A minibinder against flagellar protein FlgN

The binder covers a long, largely helical surface of FlgN from Betaproteobacteria, where hydrophobic side chains lie among charged and polar ones. It is a 76-residue minibinder that makes contact mainly through its first helix. All structures and outcomes described here are computed predictions, not experimental measurements.

Target sequence: MSERALFVSDQLIQLLALEFEALKSQDLDRFESLQDGKNDLLTELSALCPSPEDLQNLPEWDALRESLIQCRDMHRRNAVLIERKLDTIRGALHSLRAGESGSPVEVYDRLGQVARFSRGRGYQEV

Starting design: PMSEEELRERQRRYLRAAMIMLAFAALLSMRLDLGASAEALERVPIDAEDDPELAEEAREIQQHYVRILREIAAER

Modelled complex:
């Protein structure tokens, strides 16, 4: 029982390492292709795990608990890469909007007219 | 150099990925943290102010997994 759970958690660790590499290379197709396997491993692991109380308190589950902590930490690291990319894209969009609009005066004039009927939508009256 | 349209499409894909990652984190935390996961996921702010359709999609994903987490927690 615990031996199978440890094996499954190790497979999840390996898949999270592949996910990390996909995110580093910005390969979203590969990232997305890994999610079915990730969900399958989590489903099996959930069926094999003891209650959260037993996992936390019974020493026979210490190895599994440590493996799950490692999975959580690897998953957090992967999520940070996504957050950093979102911040980068947000910055690029703001810079592109400023360049597309030209002078700030022209932007205010156009937004003033658009904003009278749609402030916050980002419509451009061209 | 990417066009605004290409950047917004990449933003959509990465925000969807971020919500998937948060949901997976909540499911893992259920095994380590007795019952706090649904509330934690529900409280995650969705910051896509300049794309309300993307914000709505992210909220739908969030609420879907919050419901699932509550159902799993109720079985325990």
């Amino acid at each position: 029982m615990s031996e199978r759970a440890l094996f499954v958690s190790d497979q999840l660790i390996q898949l999270l390492a592949l996910e990390f590499e996909a995110l580093k290379s910005q390969d979203l197709d590969r990232f997305e292709s890994l999610q079915d396997g990730k969900n399958d491993l989590l489903t099996e692991l959930s069926a094999l795990c003891p209650s959260p109380e037993d996992l936390q308190n019974l020493p026979e589950w210490d190895a599994l608990r440590e493996s799950l902590i490692q999975c959580r930490d690897m998953h957090r690291r992967n999520a940070v890469l996504i957050e950093r990319k979102l911040d980068t894209i947000r910055g690029a969009l703001h810079s592109l909007r400023a360049g597309e609009s030209g002078s700030p005066v022209e932007v205010y004039d156009r937004l003033g007219q658009v904003a009278r009927f749609s402030r916050g939508r980002g419509y451009q009256e061209v | 150099p990417m066009s605004e349209e290409e950047l917004r499409e990449r933003q959509r894909r990465y925000l969807r990925a971020a919500m998937i990652m948060l949901a997976f984190a909540a499911l893992l935390s259920m095994r380590l943290d007795l019952g706090a996961s649904a509330e934690a996921l529900e409280r995650v702010p969705i910051d896509a102010e300049d794309d309300p359709e993307l914000a709505e999609e992210a909220r739908e994903i969030q609420q879907h997994y919050v419901r699932i987490l509550r159902e799993i927690a109720a079985e325990r």

Trial 1. The first mutation to the binder is Phe24 to Leu, in helix 1, where the ring rests against target Leu12, Lys38, Leu42 and His75. The prediction is unfavorable, and the start remains the working design. The variant cannot be placed reliably on FlgN, so contacts offer no explanation.

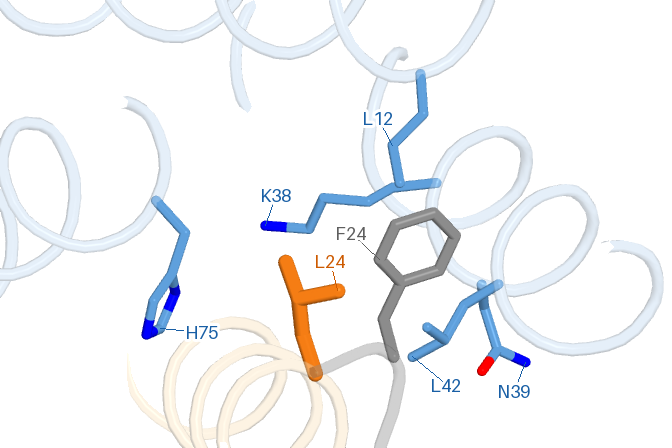
Phe24 to Leu, with the old side chain gray, the new one orange, and target Leu12, Lys38, Asn39, Leu42 and His75 blue. Only one of the repeated predictions is pictured each time, with dashes for its possible hydrogen bonds; the description keeps to bonds found in a majority of the models.

Trial 2. Met21 to Gln changes a side chain lodged among target Glu19, Phe31, His75, Asn78, Ala79 and Ile82. With Gln in place, predicted binding falls. The pose is uncertain, though an amide plausibly suits this partly hydrophobic pocket less well than methionine.

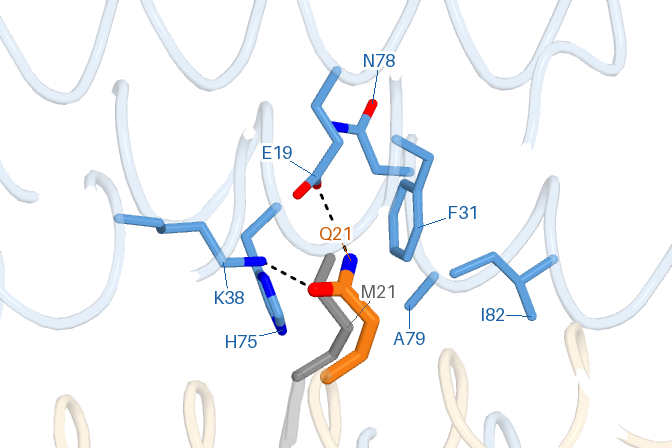
Met21 to Gln, with target Glu19, Phe31, His75 and Ile82.

Trial 3. Ala18 to Arg lengthens a helix 1 residue that only grazes target Ile82 and Leu86. The mutation seems to enhance modelled affinity and enters the working design. Arg18 lies against target Leu86 and forms a salt bridge with Glu83, while binder Glu49 pairs with target Arg90. These gains probably outweigh repulsion between the two arginines.

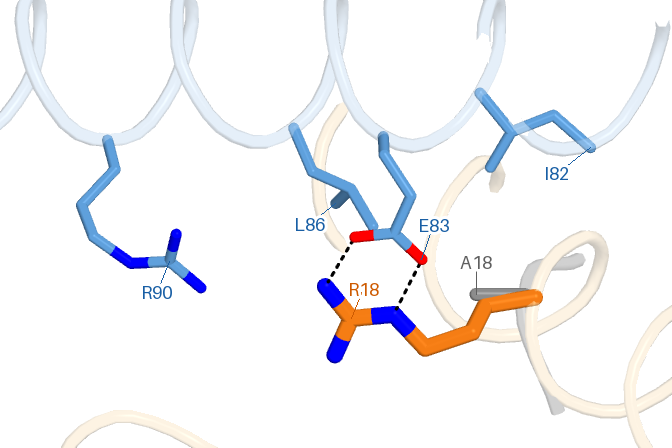
Ala18 to Arg, with target Ile82, Glu83, Leu86 and Arg90.

Trial 4. Arg13 to Phe comes with Leu22 to Phe. Arg13 touches target Leu28 and pairs with target Asp29 and Glu32, whereas Leu22 has no lasting contact. The variant is predicted to reduce affinity and is dropped. Phe13 still meets target Leu28, Phe22 only brushes Glu83, and binder Tyr14 loses target Leu28. The missing salt bridges are a likely cause, though neither mutation is tested alone.

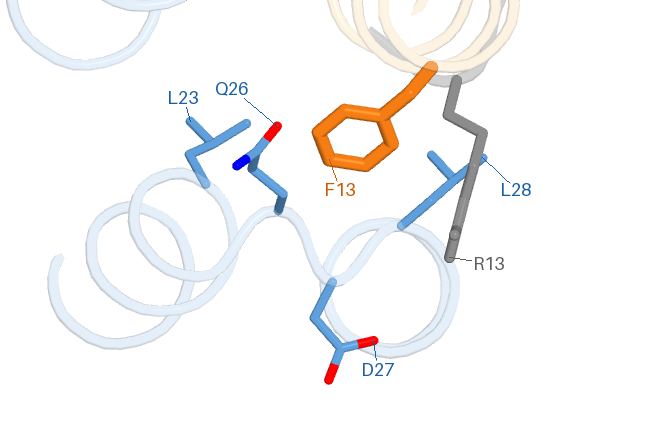
Arg13 to Phe, with the old binder overlaid on the new pose beside target Leu23, Gln26, Asp27 and Leu28.

Trial 5. Tyr14 to Leu is paired with Arg18 to Lys. The tyrosine spans target Leu28, Ile82, Lys85, Leu86 and Ile89, a turn away from the arginine's bridge to Glu83. The computed effect is unfavorable. Lys18 preserves that bridge, but Leu14 misses Ile82 and Ile89, and binder Glu49 parts from target Arg90. Either loss could contribute.

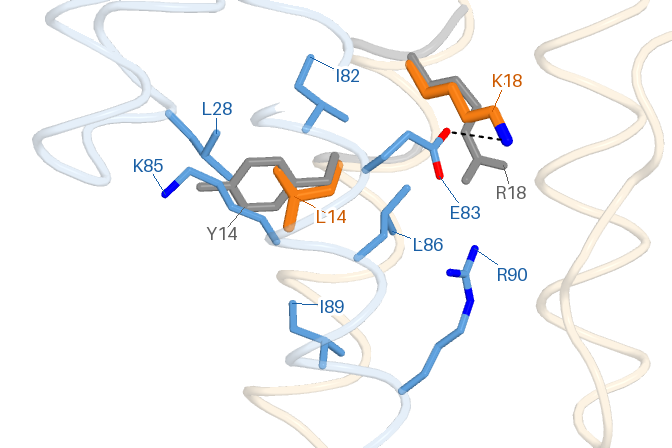
Tyr14 to Leu and Arg18 to Lys, with target Leu28, Ile82, Glu83, Leu86 and Ile89.

Trial 6. Phe24 to Gln removes the ring from target Leu12, Lys38, Leu42 and His75, while Gln63 to Arg alters a helix 3 residue with no regular target partner. With both in place, predicted binding rises, and both are carried forward. Gln24 gives up Leu12, retains the other packing, and hydrogen bonds to target Gln35, Lys38 and Asn39. Arg63 remains unengaged, so satisfying this polar patch is the likelier reason, although the two are never separated.

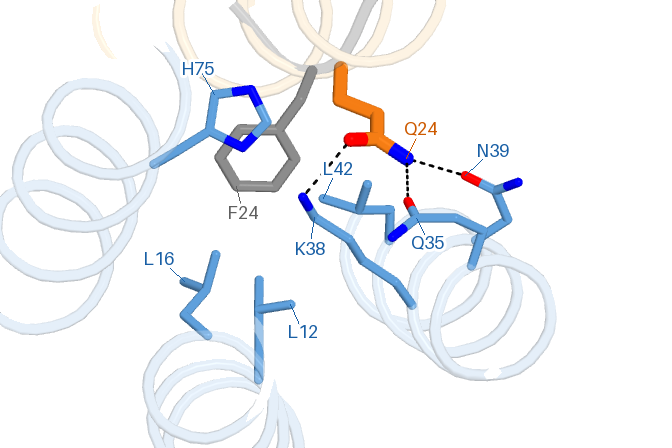
Phe24 to Gln, with target Leu12, Gln35, Lys38, Asn39, Leu42 and His75.

Trial 7. Leu15 to Arg and Leu32 to Gly replace one leucine on target Leu86 and another, at the end of helix 1, on Leu68, Ile69 and Arg72. The pair seems to diminish predicted affinity greatly. Neither replacement holds a contact, the binder shifts, and its Met21 loses target Phe31. Losing hydrophobic anchors probably unseats the helix, and glycine may also fray its end.

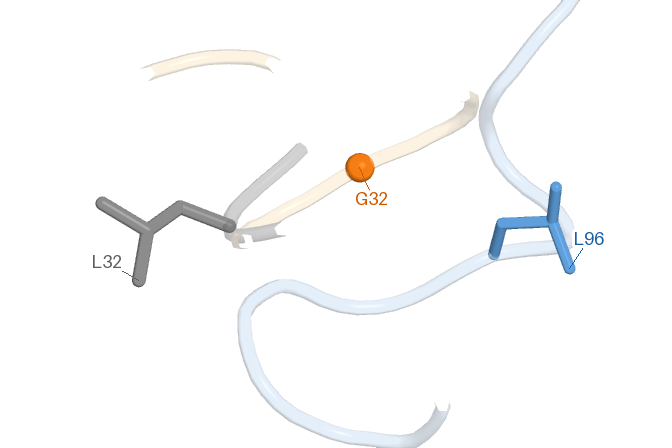
Leu32 to Gly, with the old binder overlaid on the new pose and target Leu96 drawn.

Trial 8. Tyr14 to Trp, Ala17 to Thr and Arg76 to Ser come together. Tyr14 occupies the patch around target Leu86, Ala17 touches target Phe31, and the binder's terminal Arg76 rests on target Pro52. In the model, this is an affinity-reducing change. Trp14 additionally reaches target Leu23 and Gln26, and Thr17 adds Ile82, but Ser76 disengages. Binder Leu7 loses target Ile89, and binder Arg10 loses its hydrogen bond to the Gln26 backbone, so the added bulk may disturb neighboring contacts.

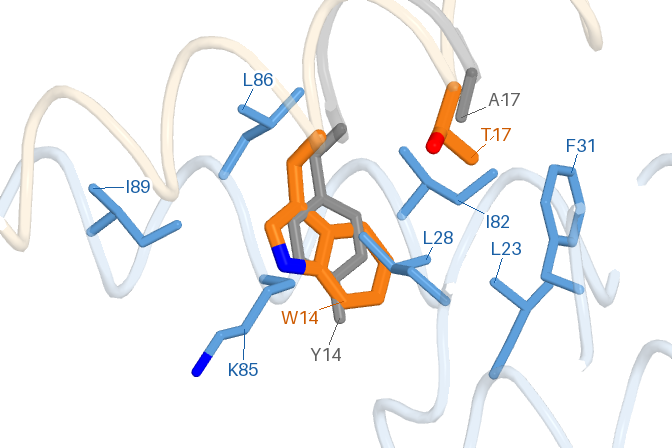
Tyr14 to Trp and Ala17 to Thr, with target Leu23, Leu28, Phe31, Ile82 and Ile89.

Trial 9. Tyr14 to Leu and Met21 to Gln return in combination, changing two residues that both touch target Ile82. The predicted result is unfavorable. Leu14 again falls short of Ile82 and Ile89. Gln21 hydrogen bonds to target Glu19 and His75, which apparently cannot repay the lost packing, including that on Phe31, Asn78 and Ala79.

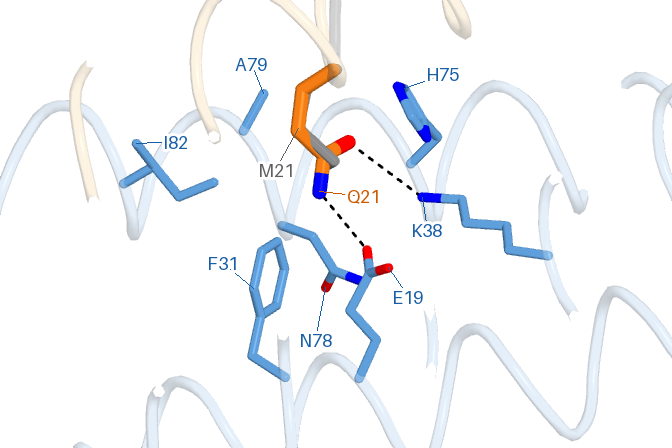
Met21 to Gln, with target Glu19, Phe31, His75, Asn78, Ala79 and Ile82.

Trial 10. Arg13 to His and Tyr14 to Gln alter neighbors that share target Leu28, the arginine also bridging to target Asp29 and Glu32. With these in place, computed binding falls sharply. Both salt bridges vanish, Gln14 misses target Ile82, and binder Arg10 loses its bond to Gln26. Weakening adjacent charged and hydrophobic contacts likely costs more than a new bridge from binder Glu4 to target Arg97 returns.

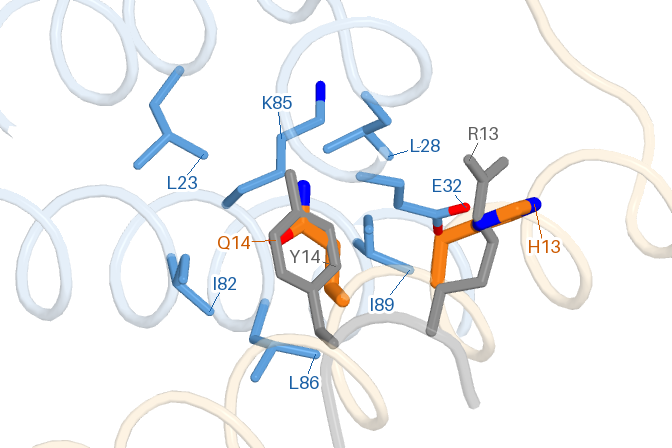
Arg13 to His and Tyr14 to Gln, with target Leu28, Glu32, Ile82 and Leu86.

Trial 11. Ser29 to Asp and Arg31 to Leu, late in helix 1, accompany Glu75 to Arg in helix 3. Only Arg31 engages FlgN beforehand, touching Ser46 and Cys49 and hydrogen bonding to the Ser46 backbone. The set seems to enhance predicted affinity greatly, and all three join the working design. Binder Asp29 forms a salt bridge with target Arg72, Leu31 keeps the packing, and Arg75 takes over the backbone bond. The set thus appears to add a charge pair while preserving the old arginine's interactions, though no single mutation can be credited.

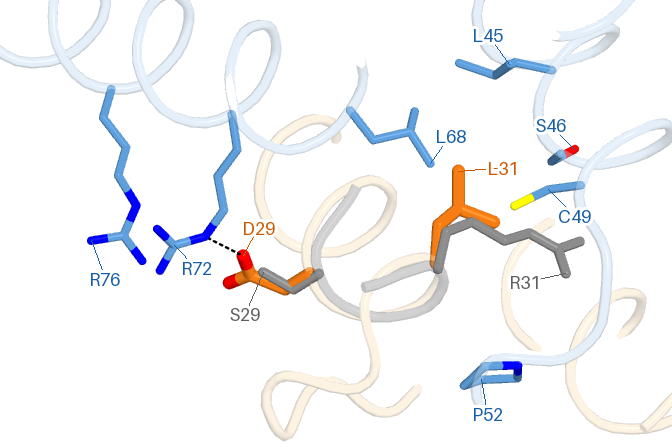
Arg31 to Leu and Ser29 to Asp, with target Ser46, Cys49, Leu68 and Arg72.

Trial 12. Arg18 to His changes the residue that lies on target Leu86 and pairs with Glu83. This variant is expected to reduce affinity, so Arg18 stays. His18 touches target Ile82, Glu83 and Leu86, but the salt bridge becomes a hydrogen bond, and binder Tyr14 loses Ile82. A mostly neutral imidazole is probably a poorer partner for the carboxylate.

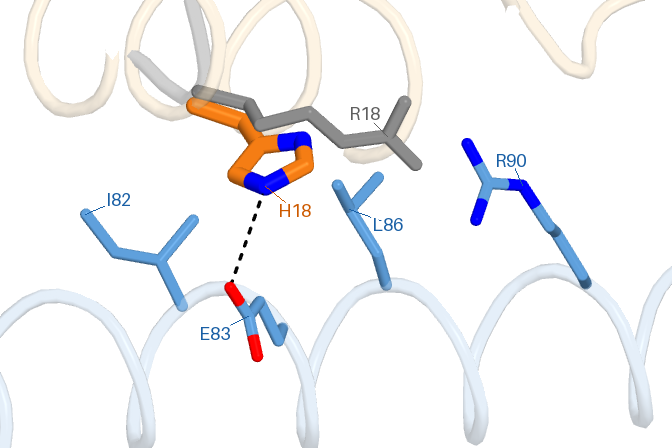
Arg18 to His, with target Ile82, Glu83, Leu86 and Arg90.

Trial 13. Gln11 to Phe puts a ring where the amide side chain leans on target Ile89. The prediction shows essentially no effect, and Gln11 is retained. Phe11 also reaches target Leu86 and Arg90, while binder Ala25 loses a backbone hydrogen bond to target His75. The contacts do not clearly explain why the broader packing earns nothing.

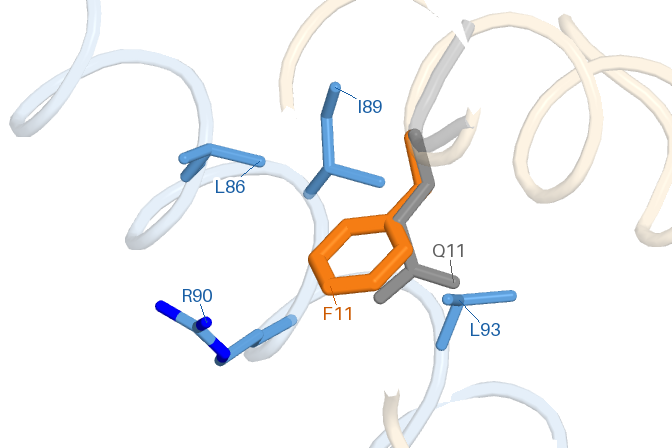
Gln11 to Phe, with target Leu86, Ile89, Arg90 and Leu93.

Trial 14. Leu7 to Pro, Tyr14 to Asn and Asp29 to Trp span helix 1. The old residues respectively touch target Ile89, Ala92 and Leu93, cover the patch around Leu86, and pair with Arg72. With all three mutations in place, modelled binding falls. The binder moves: Pro7 loses contact, Asn14 keeps only Leu86, and Trp29 lies on Arg72 without a salt bridge. Each loss may matter, and proline may also distort the helix.

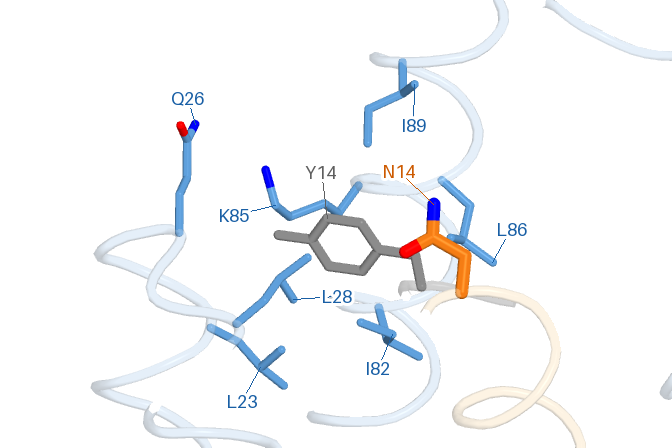
Tyr14 to Asn, with target Leu28, Ile82, Lys85, Leu86 and Ile89.

Trial 15. Leu27 to Gly removes a helix 1 side chain resting on target Leu42. This seems to diminish computed affinity. Gly27 makes no contact, and although binder Arg75 picks up target Ala47, that presumably cannot offset the lost packing or a more flexible helix.

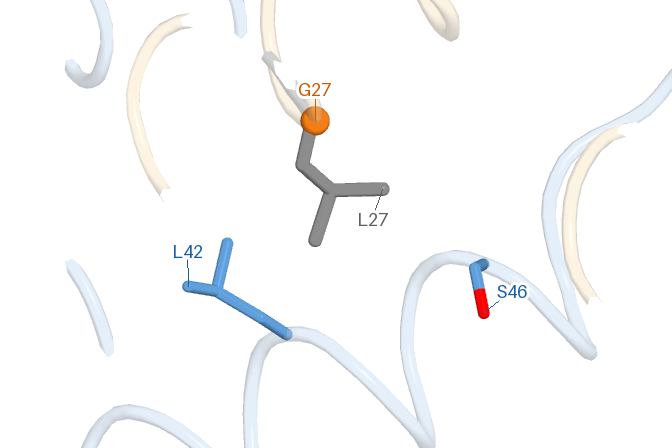
Leu27 to Gly, with target Leu42 and Ser46.

Trial 16. Ala23 to Gly trims a helix 1 residue with no persistent contact on FlgN. It is predicted to be an affinity-enhancing change and is kept. Gly23 does not engage the target either, and binder Arg18 loses its packing on target Glu83 while keeping the salt bridge. The contacts do not account for the gain.

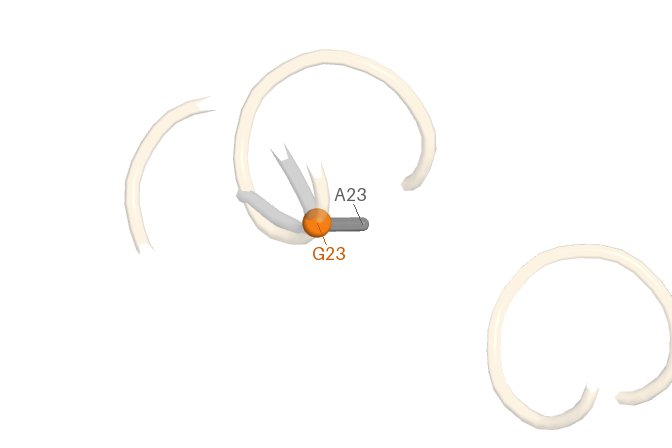
Ala23 to Gly, with no target residue near enough to be drawn.

The best design overall carries Ala18 to Arg, Ala23 to Gly, Phe24 to Gln, Ser29 to Asp, Arg31 to Leu, Gln63 to Arg and Glu75 to Arg. Its interface is confidently modelled, and it is predicted to bind far better than the start.

Final design: PMSEEELRERQRRYLRARMIMLGQAALLDMLLDLGASAEALERVPIDAEDDPELAEEAREIQRHYVRILREIAARR

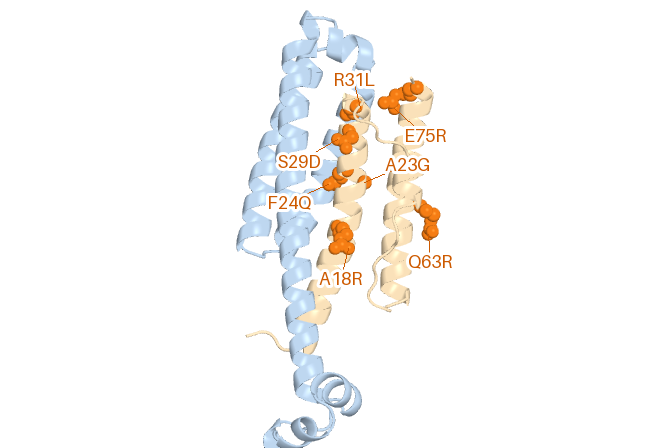
The final complex, with FlgN pale blue, the binder pale orange, and side chains that differ from the start as orange spheres.

Against FlgN, the predictions favor a helix with a long hydrophobic face: Tyr14 on the patch around target Leu86, Met21 between target Phe31 and Ile82, and Leu27 on target Leu42. Binder Leu7, Leu15 and Leu32 probably extend that face, although they, like Tyr14, change only alongside other residues.

Around this core, the favored designs match the target's polar groups. Binder Arg13 faces target Asp29 and Glu32, Arg18 faces target Glu83, and binder Asp29 faces target Arg72. Gln24 bonds to target Gln35, Lys38 and Asn39, while Leu31 and Arg75 share target Ser46. Of these, only Arg18 is tested in isolation.

The predictions argue against making the hydrophobic anchors smaller or polar, giving up salt bridges, or placing leucine at position 24. Extra aromatic bulk at 11 or 14 brings no evident benefit. Glycine is disfavored where it replaces a packing leucine, and its unexplained advantage at 23 should not be taken as a rule.